The target was a fragment of isoform 5 of mitogen-activated protein kinase-binding protein 1. Its binding site combined a strand available for backbone pairing, nonpolar faces of helical segments, and neighbouring loops with both hydrophobic and charged residues.

Target sequence: MAVEGSTITSRIKNLLRSPSIKLRRSKAGNRREDLSSKVTLEKVLGITVSGGRGLACDPRSGLVAYPAGCVVVLFNPRKHKQHHILNSSRKTITALAFSPDGKYLVTGESGHMPAVRVWDVAEHSQVAELQEHKYGVACVAFSPSAKYIVSVGYQHDMIVNVWAWKKNIVVASNKVSSRVTAVSFSEDCSYFVTAGNRHIKFWYLDDSKTSKVRC

Starting minibinder, 63 residues: MSEEERKGAKRYRVEVQDGDRVAISILKVNEDLVEDEDEVDEAIAERLTLFKFENPSLEIIEL

The two are predicted to dock like this:
Amino acid sequence: MAVEGSTITSRIKNLLRSPSIKLRRSKAGNRREDLSSKVTLEKVLGITVSGGRGLACDPRSGLVAYPAGCVVVLFNPRKHKQHHILNSSRKTITALAFSPDGKYLVTGESGHMPAVRVWDVAEHSQVAELQEHKYGVACVAFSPSAKYIVSVGYQHDMIVNVWAWKKNIVVASNKVSSRVTAVSFSEDCSYFVTAGNRHIKFWYLDDSKTSKVRC
Amino acid sequence: MSEEERKGAKRYRVEVQDGDRVAISILKVNEDLVEDEDEVDEAIAERLTLFKFENPSLEIIEL
């Protein structure tokens, strides 16, 4: 008769609550890296970001991207195949979007000093790390040409940044007064819109000016 | 894949739930790389930390 605490579920639950076993093995060098090769994620289904910000689709390829904690899942539903990108910081992914051509994915992350990261979709590798936010990134989007990224912070860092991301520079920055839940560029890239509860704002990029329009 | 390759790789279905967030995953054990069953448990636990749940309920089934 098996002891009730000896089930695989109970053993794993105990391990998740007791990090000391993992710390004891850190002296062995690459034990944690070795553990990652011993069990691999094959399929992941689940979205850990609430609302519509947690799912992106590239309509050209049909590829779908969604976060599962600190994992970006790239799912090809036609081939029934997944690839998994581990966030470089191991911080929870909070937002993601494809570039219009589907070549790149931009992600935001939680925590202190979060980065906006750009990933090459085909290579599954980070190609940019943009670090100007202090407390989590709520929204990210590419411009239509993919030359620019807009990113918006949360709480205590209510800043909108526009990046020329290949050059790693902020080309425009301003504060927002309300929580932002969505961001989108105009088709001609002359402005972008931030939206949240009870607020819509238009941001014009020419001359580095910003303007607010309430609807 | 050959039948022997399939037999040499155990898989687990893991359902993790914390409030209204759920992740379902298939984990593959690379049995040639593990020393014992304790190491399998540790490796599964390490992979599940990637999902960033705080106080999850778990269901684990060997496939």

All structures and outcomes described here were computed, and none was tested experimentally. In the starting complex, the binder's second strand paired with the target between Thr40 and Leu45, while its second helix lay against target residues including Ile12, Leu16, Val39 and Ala68. Each design was made from the current lead, initially this starting sequence.

## Design 1: Val34Phe + Phe51Tyr

Binder Val34, in a loop, rested against target Lys38, and Phe51, ending the second helix, against Val44 and Ala68. Predicted affinity fell when both were replaced. Phe34 met target Leu35 instead, and nearby binder Asn30 lost contacts, while Tyr51 kept the old partners. Either loop crowding or a hydroxyl in nonpolar surroundings could have been responsible.

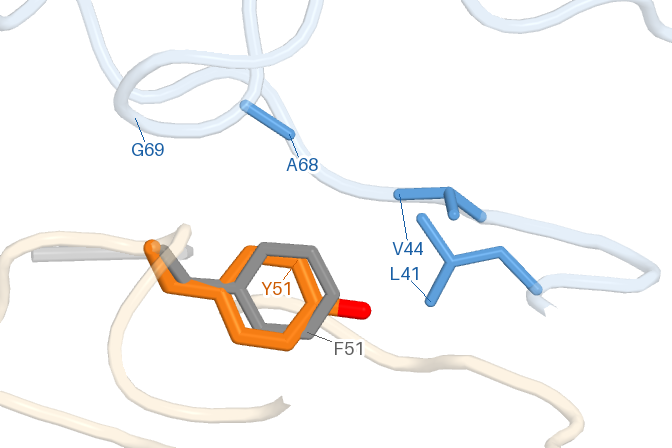
Phe51Tyr, with the old side chain gray, the new one orange, and target Leu41, Val44, Ala68 and Gly69 blue. In every panel, a dashed line is a polar contact in that particular model; some don't hold up in repeat predictions, and the text doesn't count them.

## Design 2: Ile44Phe + Phe51Leu

Both substitutions lay in the binder's second helix, where Ile44 bridged target Ile12 and Val39, and Phe51 covered Val44 and Ala68. By the model, this design was less likely to bind. Phe44 additionally reached target Ile8, but Leu51 lost Val44. Leucine may have been too small for that patch, although its effect was not isolated.

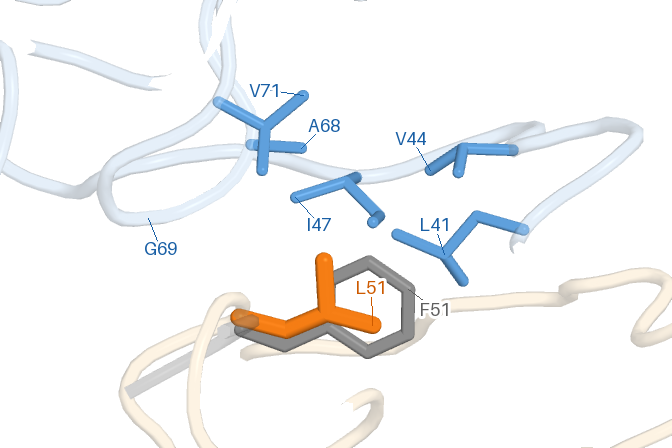
Phe51Leu among target residues including Val44, Ala68 and Val71.

## Design 3: Ile26Met + Glu39Gln

Binder Ile26, on the pairing strand, lay against target Glu42 and Lys43, while helical Glu39 formed salt bridges with target Arg31 and Lys38. The pair lowered predicted affinity. Met26 kept the backbone hydrogen bonds but lost packing against Glu42. Neutral Gln39 touched target Leu35 and gave up the salt bridges, a plausible part of the cost.

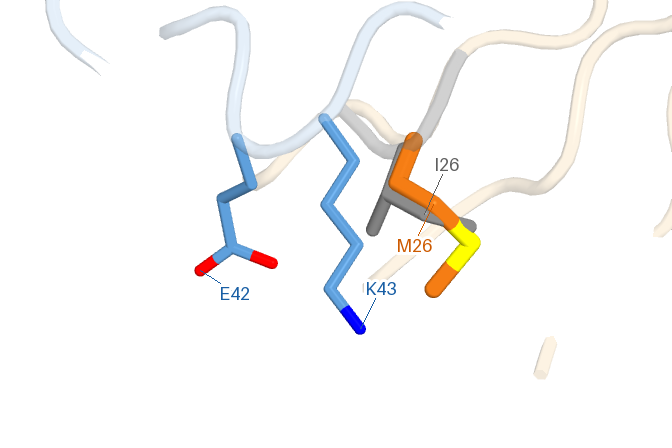
Ile26Met beside target Glu42 and Lys43.

## Design 4: Arg47Ser

Arg47, in the binder's second helix, stretched across target Ser36 and Val39, close to the like charge of Arg90. With serine there, predicted affinity fell sharply. Ser47 only grazed Val39, suggesting that arginine's long side chain contributed more through packing than it cost in repulsion.

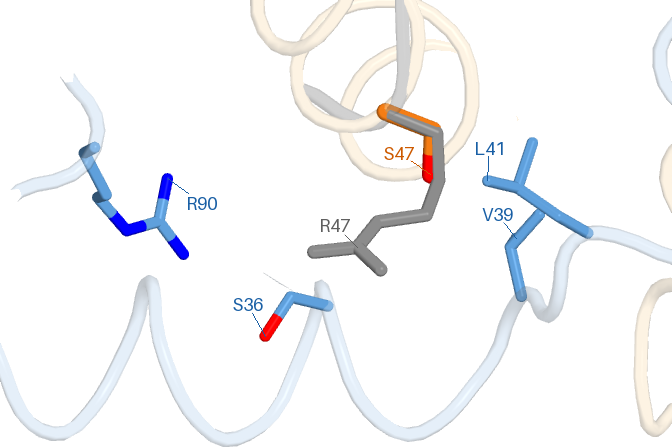
Arg47Ser with target Ser36, Val39, Leu41 and Arg90.

## Design 5: Ile26Phe + Lys52Gly

Binder Ile26 adjoined target Glu42 and Lys43; the loop residue Lys52 contacted target Gly69 and Cys70 and hydrogen-bonded to the Arg90 backbone. The model made this design less likely to bind. Phe26 stayed paired and exchanged Glu42 packing for Leu45, whereas Gly52 held no lasting contact. Glycine may have removed an anchor and loosened the loop.

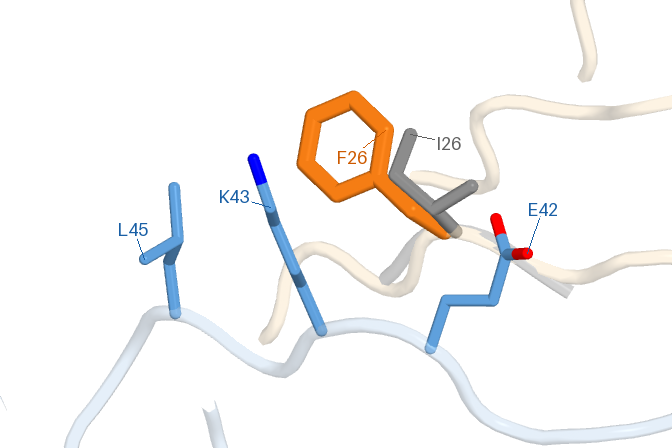
Ile26Phe near target Glu42, Lys43 and Leu45.

## Design 6: Arg47Tyr

An aromatic ring replaced the binder arginine that lay over target Ser36 and Val39. The fall in predicted affinity was large. Tyr47 contacted target Leu41 instead, and binder Ile44 also lost Val39. Bulk alone apparently could not reproduce arginine's flexible reach.

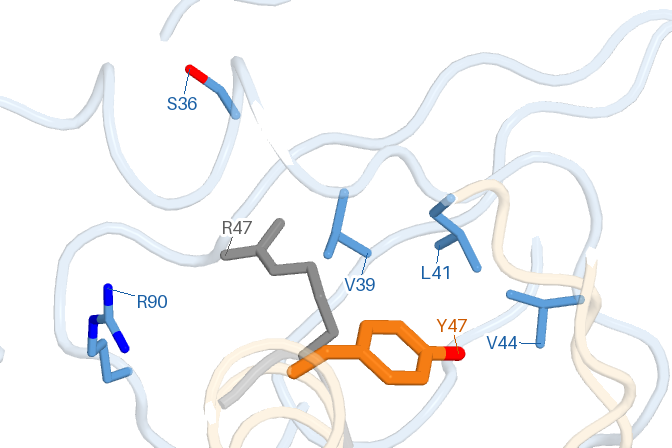
Arg47Tyr amid target Ser36, Val39, Leu41, Val44 and Arg90.

## Design 7: Arg21His

Binder Arg21, on the second strand, made only glancing contact with target Thr48. Predicted affinity was essentially unchanged, and the substitution was not kept. His21 merely brushed target Ile47, Thr48 and Ser50, consistent with a peripheral position.

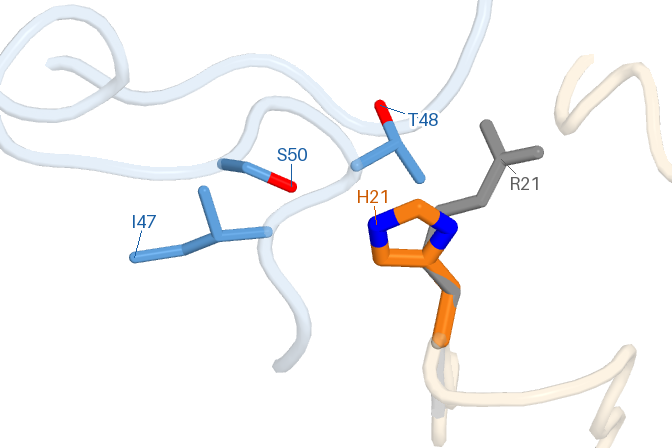
Arg21His near target Ile47, Thr48 and Ser50.

## Design 8: Val29Ala + Ile60Val

Binder Val29, on the second strand, skimmed target Lys38 and Val39; Ile60, on the third, sat against Ile8, Thr9 and Ile12. By the model, binding was about as likely as before, so the starting sequence remained the current lead. Both smaller residues kept their partners, suggesting that the removed carbons contributed little.

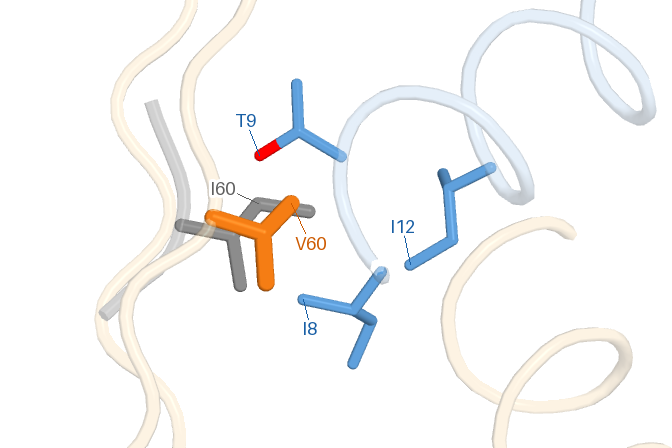
Ile60Val against target Ile8, Thr9 and Ile12.

## Design 9: Ile26His + Lys52Met

Binder Ile26 paired with the backbone of target Glu42 and Lys43, and Lys52 hydrogen-bonded to that of Arg90. Predicted affinity dropped. His26 lost the hydrogen bond to Lys43, and Met52, though still against target Gly69 and Cys70, lost the one to Arg90. Either weaker strand pairing or methionine's lack of a side-chain donor could account for this.

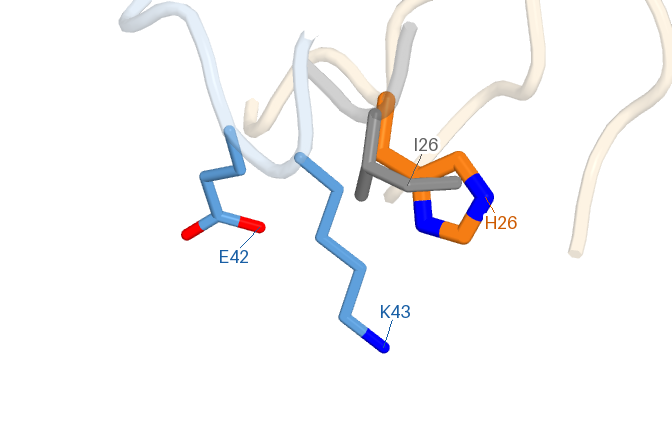
Ile26His beside target Glu42 and Lys43.

## Design 10: Leu48Ile + Ile60Val

Binder Leu48, in the second helix, touched target Leu16, and Ile60 met Ile8, Thr9 and Ile12. Predicted affinity rose, and this design became the current lead. Ile48 retained Leu16, Val60 drew away from Ile12, and binder Ser25 gained a hydrogen bond to the target Lys43 backbone. These contacts did not clearly explain the gain. Design 8 hinted that Ile60Val was neutral, but neither substitution was tested alone.

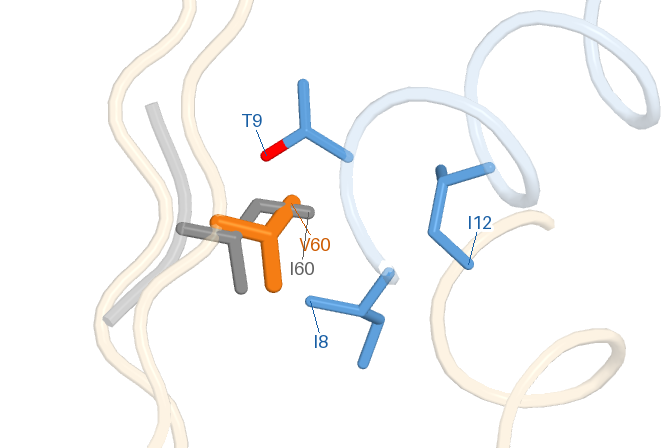
Ile60Val with target Ile8, Thr9 and Ile12.

## Design 11: Arg47Asn

In the current lead, binder Arg47 spanned target Ser36, Val39 and Leu41. Asparagine made binding less likely, by the model. It scarcely reached Leu41 and, like serine, was probably too short for this surface.

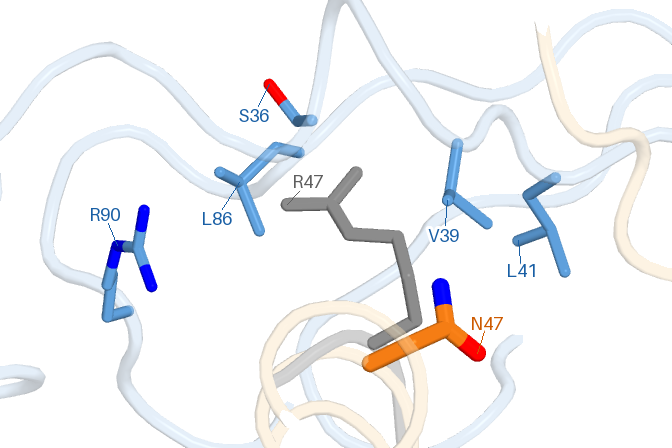
Arg47Asn with target Ser36, Val39, Leu41, Leu86 and Arg90.

## Design 12: Ala23Val

Binder Ala23, on the pairing strand, made only faint contact with target Leu45 and Gly46. Predicted affinity rose markedly, and the substitution joined the current lead. Val23 settled against target Gly46 and Ala68, while binder Phe51 gained target Val71 and binder Lys52 gained Thr92. Valine suits strands, and its extra methyl groups probably filled a gap beside the patch occupied by Phe51.

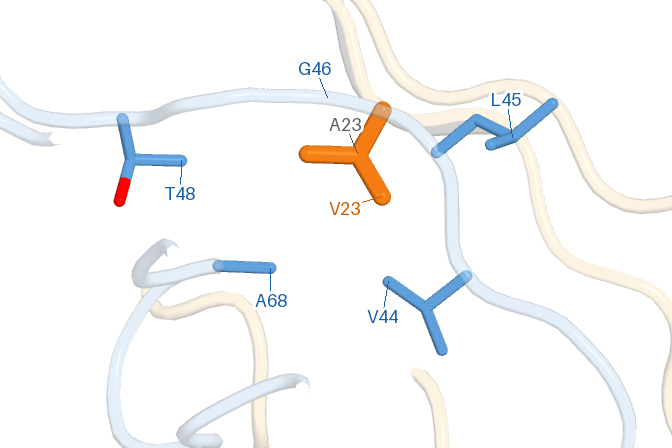
Ala23Val among target Val44, Leu45, Gly46, Thr48 and Ala68.

## Design 13: Ala43Glu

Binder Ala43, in the second helix, faced target Leu35 and Val39. Glutamate left predicted affinity about level and was not carried forward. Glu43 lay against target Lys38 and Val39, and binder Arg47 gained hydrogen bonds to the target backbone, but binder Glu46 lost its salt bridge to Arg90. These changes may have cancelled out.

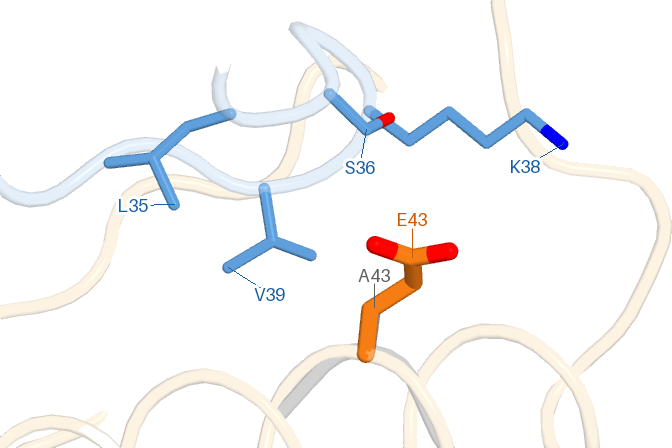
Ala43Glu beside target Leu35, Ser36, Lys38 and Val39.

## Design 14: Arg47Asn

With Val23 now present, asparagine again replaced the binder arginine covering target Ser36, Val39 and Leu41. Predicted affinity fell. Asn47 retained only marginal contact with Leu41, so better packing along the strand apparently did not remove the need for reach here.

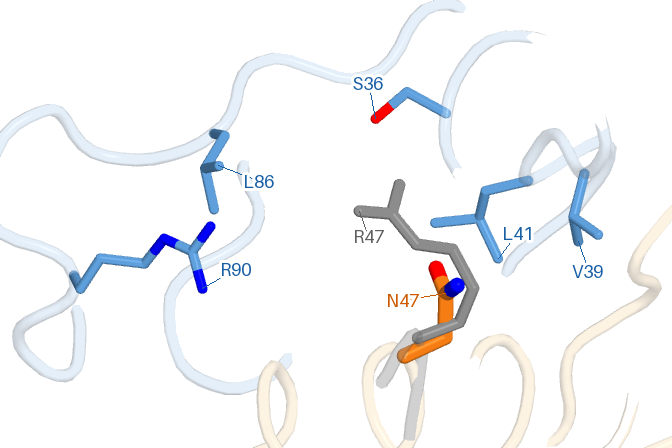
Arg47Asn near target Ser36, Val39, Leu41, Leu86 and Arg90.

## Design 15: Ile26Phe

Binder Ile26, against target Glu42 and Lys43, was this time replaced alone. The design was about as likely to bind as the current lead, by the model, and was not adopted. Phe26 lost Glu42 packing but preserved the backbone pairing, which probably mattered more. This pointed to Lys52Gly as the liability in Design 5, although the backgrounds differed.

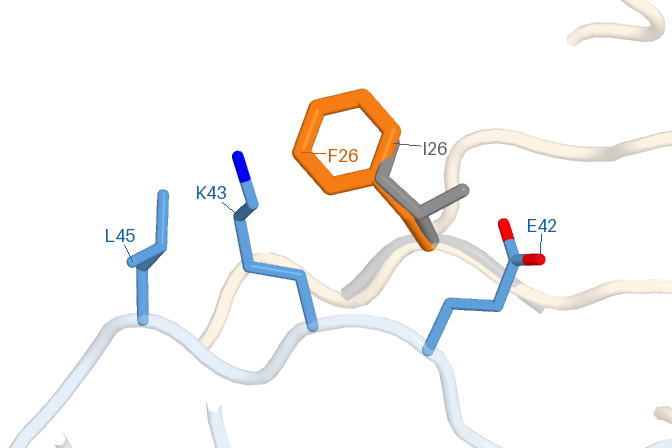
Ile26Phe alongside target Glu42, Lys43 and Leu45.

## What the predictions favored

The best overall was Design 12, carrying Ala23Val + Leu48Ile + Ile60Val, with a confidently modelled interface and a predicted affinity far above that of the start.

Final sequence: MSEEERKGAKRYRVEVQDGDRVVISILKVNEDLVEDEDEVDEAIAERITLFKFENPSLEVIEL

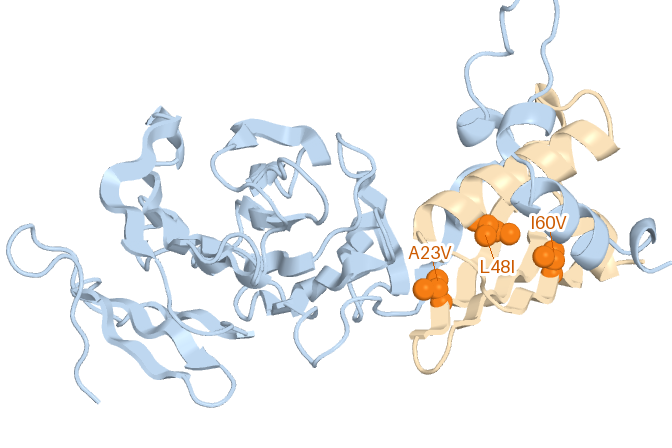
The final complex, with the target pale blue, the binder pale orange and the side chains that differ from the start as orange spheres.

The predictions favored a binder strand paired to the target through residues 24, 26 and 28, with a compact branched hydrophobe at position 23 facing target Gly46 and Ala68, the clearest single gain. On the binder helix they favored long, flexible arginine at 47, despite the neighbouring target Arg90; serine, asparagine and tyrosine all lowered predicted affinity.

Paired substitutions gave less certain support for binder Phe51 on the nonpolar patch, an acid at 39 near target Lys38, a hydrogen-bonding lysine at 52, and aliphatic Ile48 and Val60 against the target's N-terminal helix. Binder positions 21, 29 and 43 tolerated the changes tried, and 26 accepted phenylalanine. The changes to avoid, by the model, were chiefly those that gave up Arg47's packing and, more tentatively, those that broke strand pairing, the Glu39 salt bridges or Lys52's hold on the target backbone.